Target, a plasmid stabilization system protein from Duganella: MKTRKVIVLDVARADFRKIKRHVKRDFGDLVWDEVNAEFKESIRKIGLNAEGGKNFTELEGVGGENFRMRLVRQTKVVYEFDDEKVLVHMFIHSNMDFRSHLFQRLFDI

Starting design, a 79-residue minibinder: MTIEQQLEALLRDVLANIDDDLADPANPPRERRIGNLMVEIGFLPRSGLAFVRAGVPEDEVRIIYEHAMGNLREVRALQ

The site is a hydrophobic surface with charged edges. Binder helix 2 crosses it, setting F43 against target L59, F67, H89, M90 and F98, while helix 3 covers target F103, L106 and F107. The binder loop around positions 20 to 25 meets target strand residues K5, I7, K85 and L87. All structures and binding effects are computed rather than measured, and may be mistaken.

Each variant is made from and compared with the template, the best design so far. Residues belong to the binder unless assigned to the target.

The predicted outcome for A to S at position 23, F to Y at 43, R to I at 46 and R to Q at 53, against the starting template, is a large loss. The variant cannot be placed reliably on the target. Burying a hydroxyl at 43 or removing the salt bridge from R46 to target E80 could contribute.

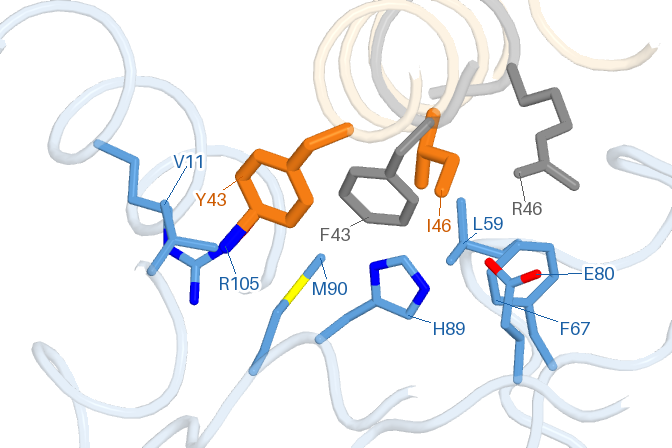
F to Y at 43 and R to I at 46 near target F67, E80 and H89, with old side chains gray, new ones orange and target residues blue. Only one of the repeated predictions is pictured each time, with dashes for its possible hydrogen bonds; the description keeps to bonds found in a majority of the models.

With A to V at position 23, D to E at 24, P to R at 25 and R to E at 32, predicted binding goes down sharply. No dependable pose emerges. In the template, D24 pairs with target K5 and P25 rests on target I7, so disturbing this loop is a possible cause.

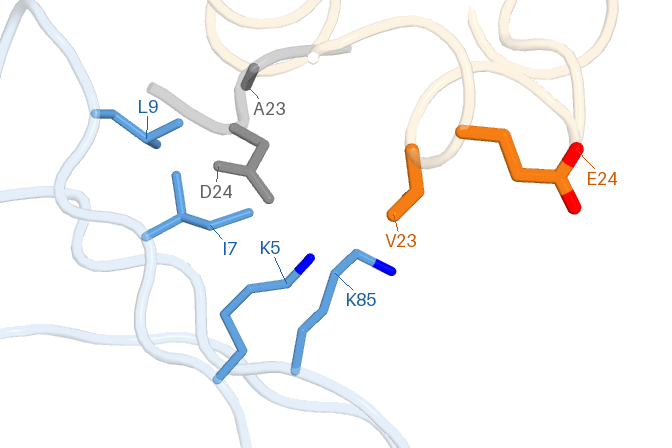
D to E at 24 and A to V at 23, laid onto the template pose near target K5, I7 and L9.

Modelled binding after N to K at position 36 and I to A at 63 is reduced. K36 trades asparagine's hydrogen bonds to target D10, including one to its backbone, for a salt bridge. The shorter A63 keeps target F107 but loses target F103. Either change could be responsible.

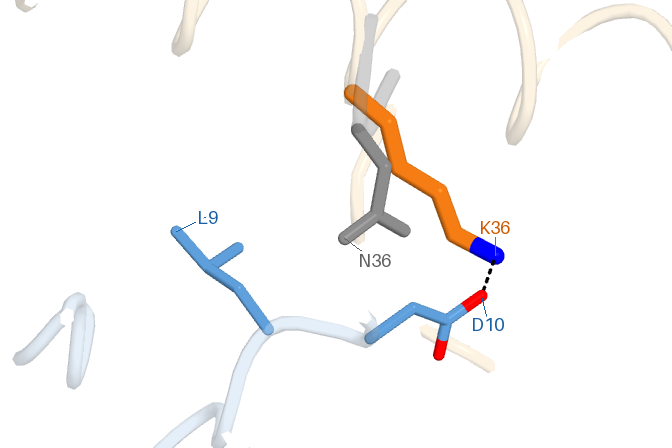
N to K at 36 beside target L9 and D10.

The computed result of D to Y at position 24, V to L at 39, R to L at 46 and I to W at 63 is a loss. L46 lies against target L59, V62, G63 and F67, but the salt bridges to target K5 and E80 disappear, and W63 loses target F103. The costs appear to outweigh the added packing.

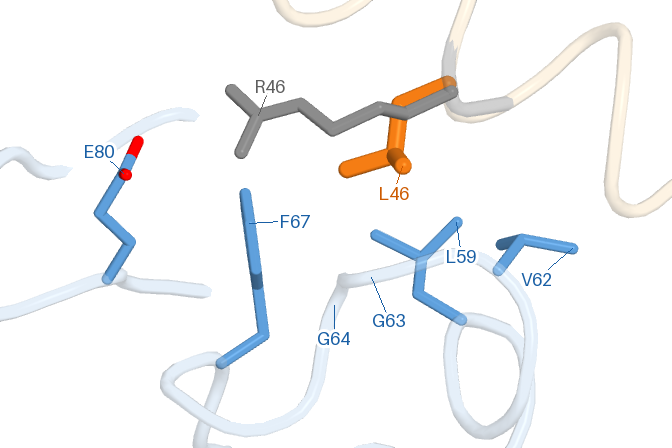
R to L at 46 among target L59, V62, F67 and E80.

For A to F at position 23, E to R at 40, F to L at 43 and L to V at 44, expected binding falls steeply. The bound arrangement is uncertain. Smaller side chains at 43 and 44 may underfill the hydrophobic center, although their effects cannot be separated from the others.

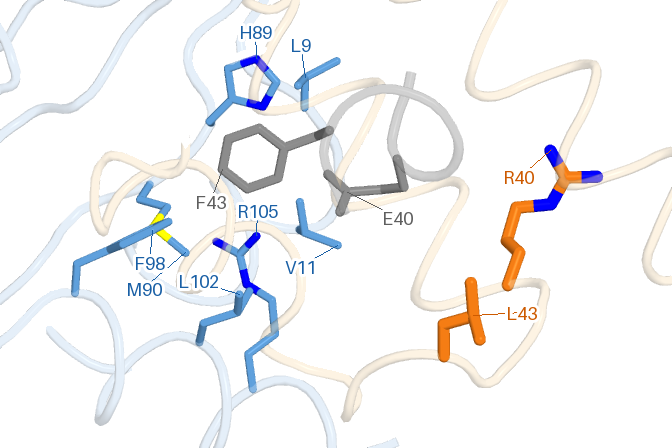
F to L at 43 and E to R at 40, overlaid on the template pose near target V11, H89 and R105.

After F to V at position 43 and L to M at 44, binding is predicted to be weaker. V43 retains target F67 and H89 but falls short of target L59, M90 and F98, suggesting that valine is too small here. M44 leaves target L102, and R46 loses its salt bridge.

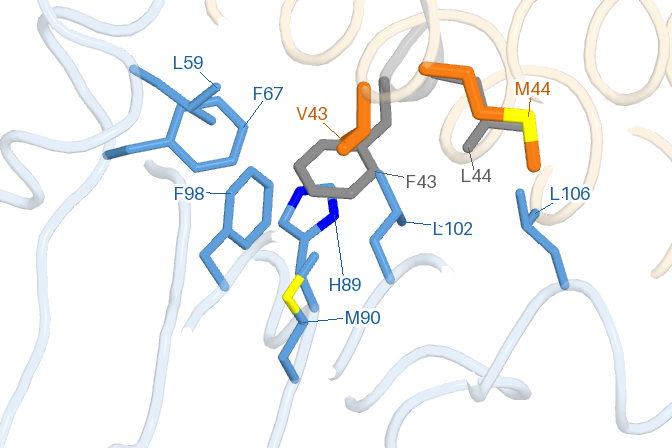
F to V at 43 and L to M at 44 with target F67, H89, F98 and L102.

Relative to the template, the modelled outcome for F to Y at position 51 and E to F at 60 is a loss. Y51 keeps the same neighbors, target F98, R99, L102 and F103. F60 still touches target F103 but cannot form glutamate's salt bridge with target R99, a plausible cost alongside the packing lost at L44 and I63.

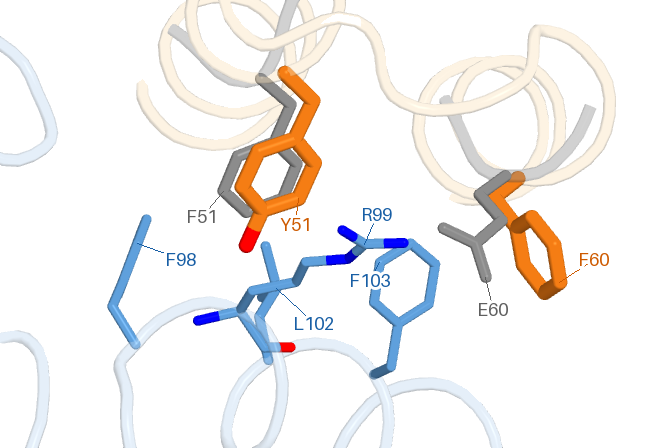
F to Y at 51 and E to F at 60 with target F98, R99, L102 and F103.

With D to T at position 20 and R to L at 46, predicted binding goes up. T20 replaces a salt bridge to target K85 with a hydrogen bond and removes a negative charge near target D82. L46 gives up the salt bridge to target E80 and nestles against target L59, V62, G63 and F67, while L49 and R53 gain contact with target V62. Less repulsion and better hydrophobic coverage may both help. This variant becomes the template.

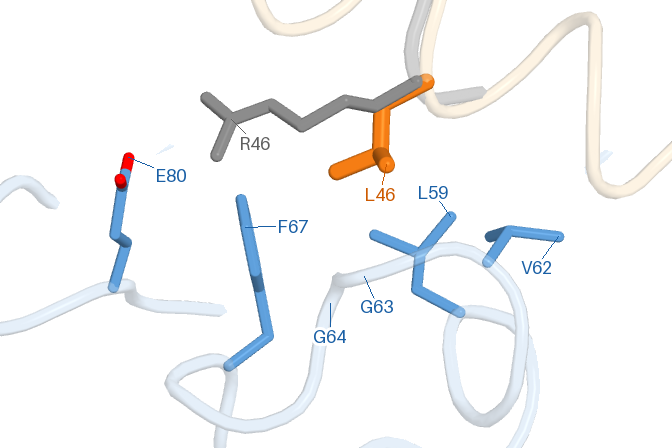
R to L at 46 among target L59, V62, F67 and E80.

Computed binding after D to E at position 21, F to R at 43, A to S at 50 and I to F at 63 is greatly reduced. No reliable complex is obtained. A likely difficulty is arginine's charge in the largely nonpolar pocket that holds F43.

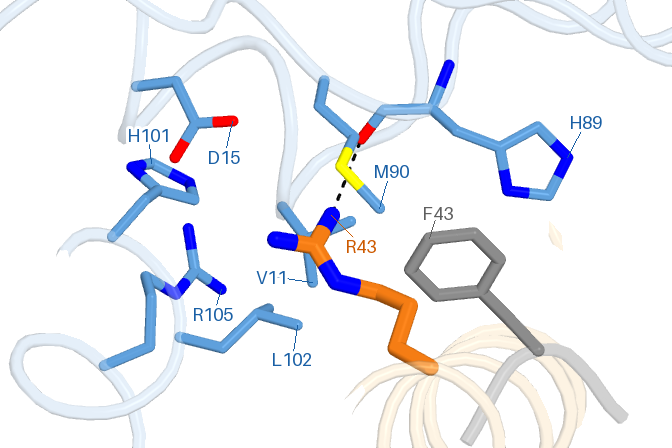
F to R at 43 near target H89, M90, L102 and R105.

The predicted outcome for P to R at position 25 and E to D at 60 is a large loss. The binder's placement is unresolved, as in the earlier variant carrying R25. Proline may shape the loop against target I7, and the shorter aspartate may reach target R99 less easily.

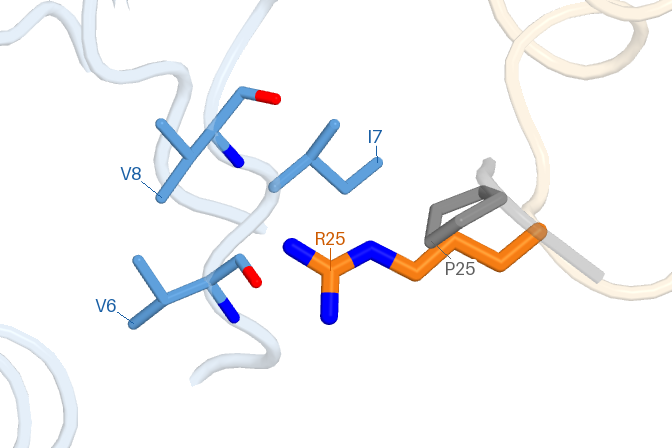
P to R at 25, laid onto the template pose beside target V6, I7 and V8.

For L to I at position 46, L to M at 49, A to Y at 50 and R to Q at 53, modelled binding drops sharply. Y50 reaches target E58, F98, R99 and L102, but the binder shifts. F43 and S47 lose target F98, L44 loses target L102, and I46 misses target L59 and F67. The bulky tyrosine may be levering helix 2 out of place.

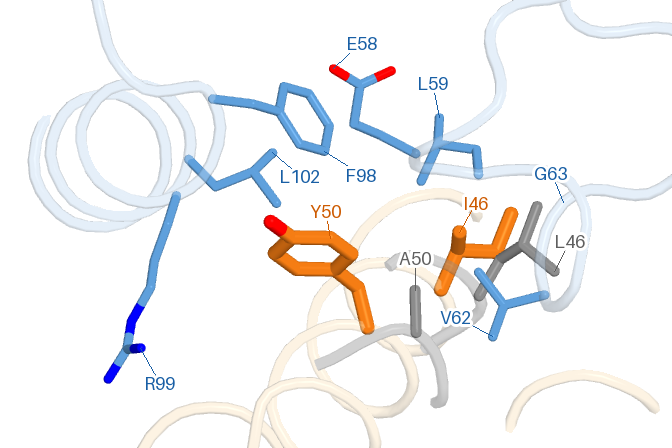
L to I at 46 and A to Y at 50 with target E58, V62, F98 and R99.

Expected binding after R to Y at position 32 and I to M at 64 is much weaker. The variant has no trustworthy pose. In the template, I64 touches target F103 and R32 has no stable partner, so the contacts do not explain the size of the effect.

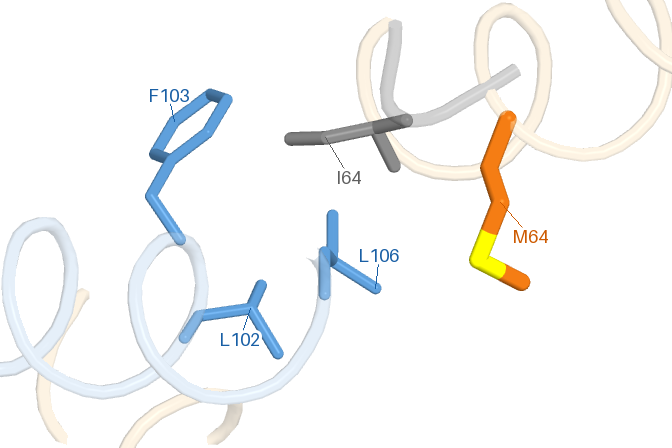
I to M at 64, overlaid on the template pose near target L102, F103 and L106.

The computed result of F to A at position 43 and L to A at 46 is a large loss. A43 only grazes target H89, and A46 only grazes target L59 and V62. Methyl groups leave this surface mostly uncovered, which suggests that the original pair supplies much of the central packing.

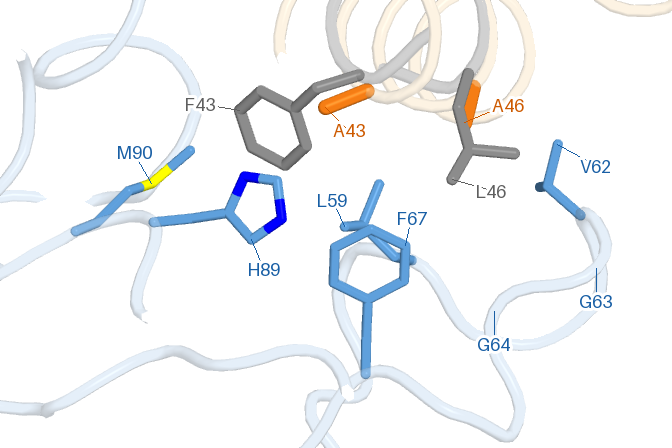
F to A at 43 and L to A at 46 with target L59, V62, F67 and H89.

With T to M at position 20, R to Y at 32, F to L at 43 and S to Y at 47, predicted binding falls steeply. No clear binding mode emerges. Methionine lacks threonine's hydroxyl for bonding to target K85, and tyrosine may crowd target F98 where the small S47 fits.

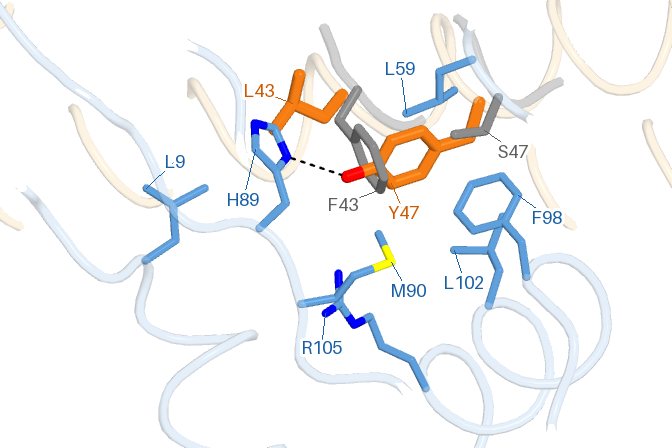
F to L at 43 and S to Y at 47 near target L59, H89, M90 and F98.

Modelled binding after D to W at position 21, D to K at 24, V to N at 56 and H to Y at 67 is greatly reduced. The loop loses its salt bridges to target K85 and K5, and T20 and P25 also disengage. A hydrogen bond from N56 to target R99 and contact between Y67 and target I109 apparently cannot compensate.

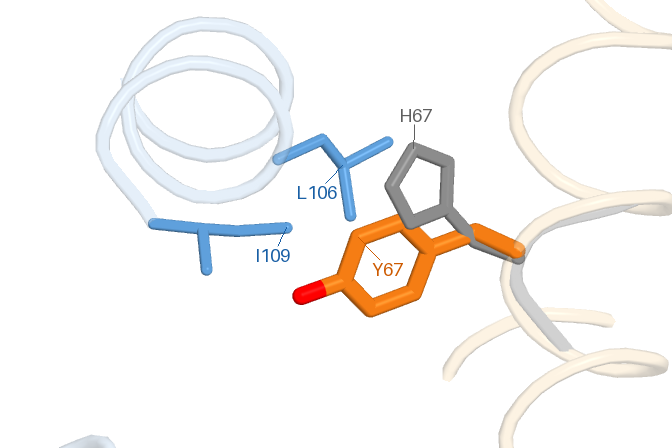
H to Y at 67 beside target L106 and I109.

The expected outcome for D to E at position 21, F to L at 43, V to A at 56 and H to K at 67 is a loss. E21 pairs with target K5, and K67 keeps target L106. However, L43 loses target M90 and F98, A56 scarcely reaches target R99, and P25 leaves target I7, so thinner packing is a likely cause.

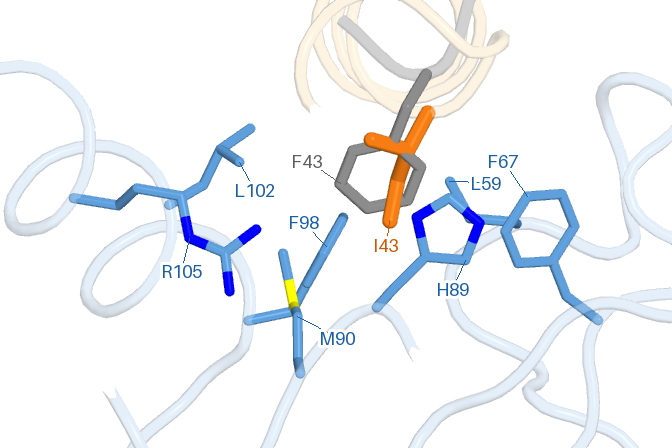
F to I at 43 among target L59, F67, H89, M90 and F98.



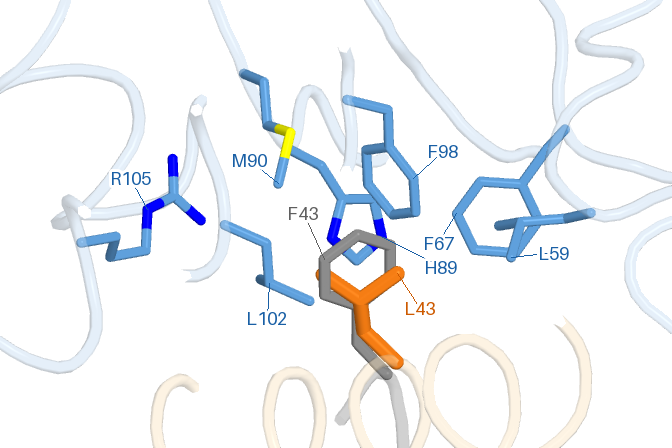
F to L at 43 among target F67, H89, M90 and F98.

A variant tested just before that one, on the same template, carries D to W at position 21, P to F at 25, R to K at 32 and F to I at 43, and its computed binding goes down sharply. I43 retains phenylalanine's partners and adds target L59. The loop loses its links to target I7, K85 and L87 and its salt bridge to target K5, making loop detachment the likelier explanation.

Predicted binding after D to Y at position 13, E to D at 40, I to A at 41 and G to H at 42 is improved. Y13 and A41 make no lasting target contact, D40 skims target V11 and R105 as glutamate does, and H42 brushes target E80. Contact with target L59 passes from L46 to F43. These small differences do not explain the gain or single out a mutation. The variant becomes the template.

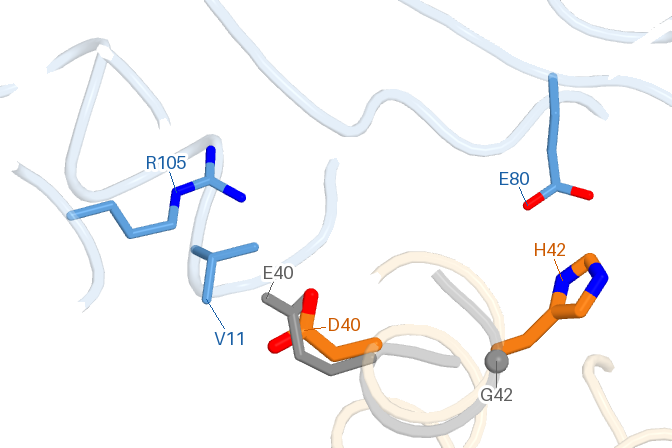
E to D at 40 and G to H at 42 near target V11, E80 and R105.

The modelled outcome for A to M at position 23, P to W at 25, D to W at 40 and I to W at 63 is a large loss. M23 packs against target I7, L9 and L87, and W40 against target V11, L102 and R105. Yet W25 leaves target I7, T20 loses target L87, and W63 only grazes target F103. The added bulk seems to displace more useful contacts than it creates.

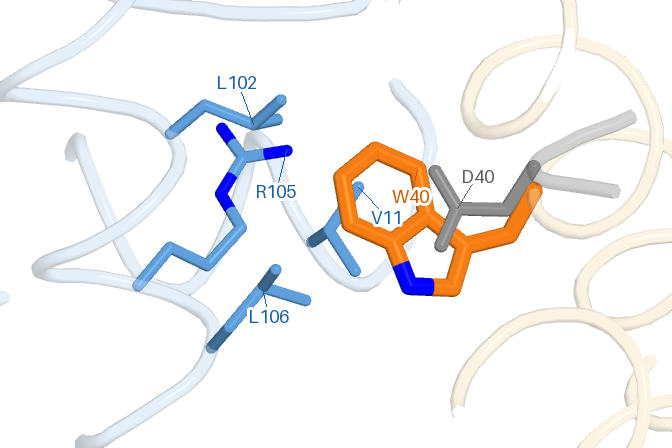
D to W at 40 with target V11, L102, R105 and L106.

The best design carries Y13, T20, D40, A41, H42 and L46, and is predicted to bind far better than the start, with a confidently modelled interface: MTIEQQLEALLRYVLANIDTDLADPANPPRERRIGNLMVDAHFLPLSGLAFVRAGVPEDEVRIIYEHAMGNLREVRALQ

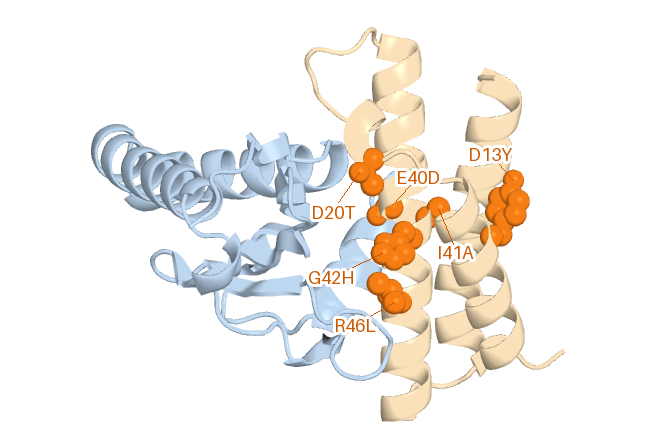
The final complex, with the target pale blue, the binder pale orange and side chains that differ from the start as orange spheres.

The predictions favor a hydrophobic center on helix 2, with F43 in the pocket formed by target L59, F67, H89, M90 and F98, and L46 against target V62, G63 and F67. L44 and F51 extend this surface over target L102, with small residues at 47 and 50. On helix 3, the favored design keeps isoleucines at 63 and 64 against target F103 and a glutamate at 60 paired with target R99. Toward the other edge it has N36 hydrogen-bonded to target D10, a neutral polar T20, acidic residues at 21 and 24 facing target K85 and K5, and P25 on target I7.

The predictions disfavor small or charged residues at 43, bulky aromatics at 25, 47, 50 or 63, and loss of the loop's remaining salt bridges. These preferences are inferred from combined mutations, but they repeatedly suggest that new contacts are a poor trade when they unseat the central helix or release the loop.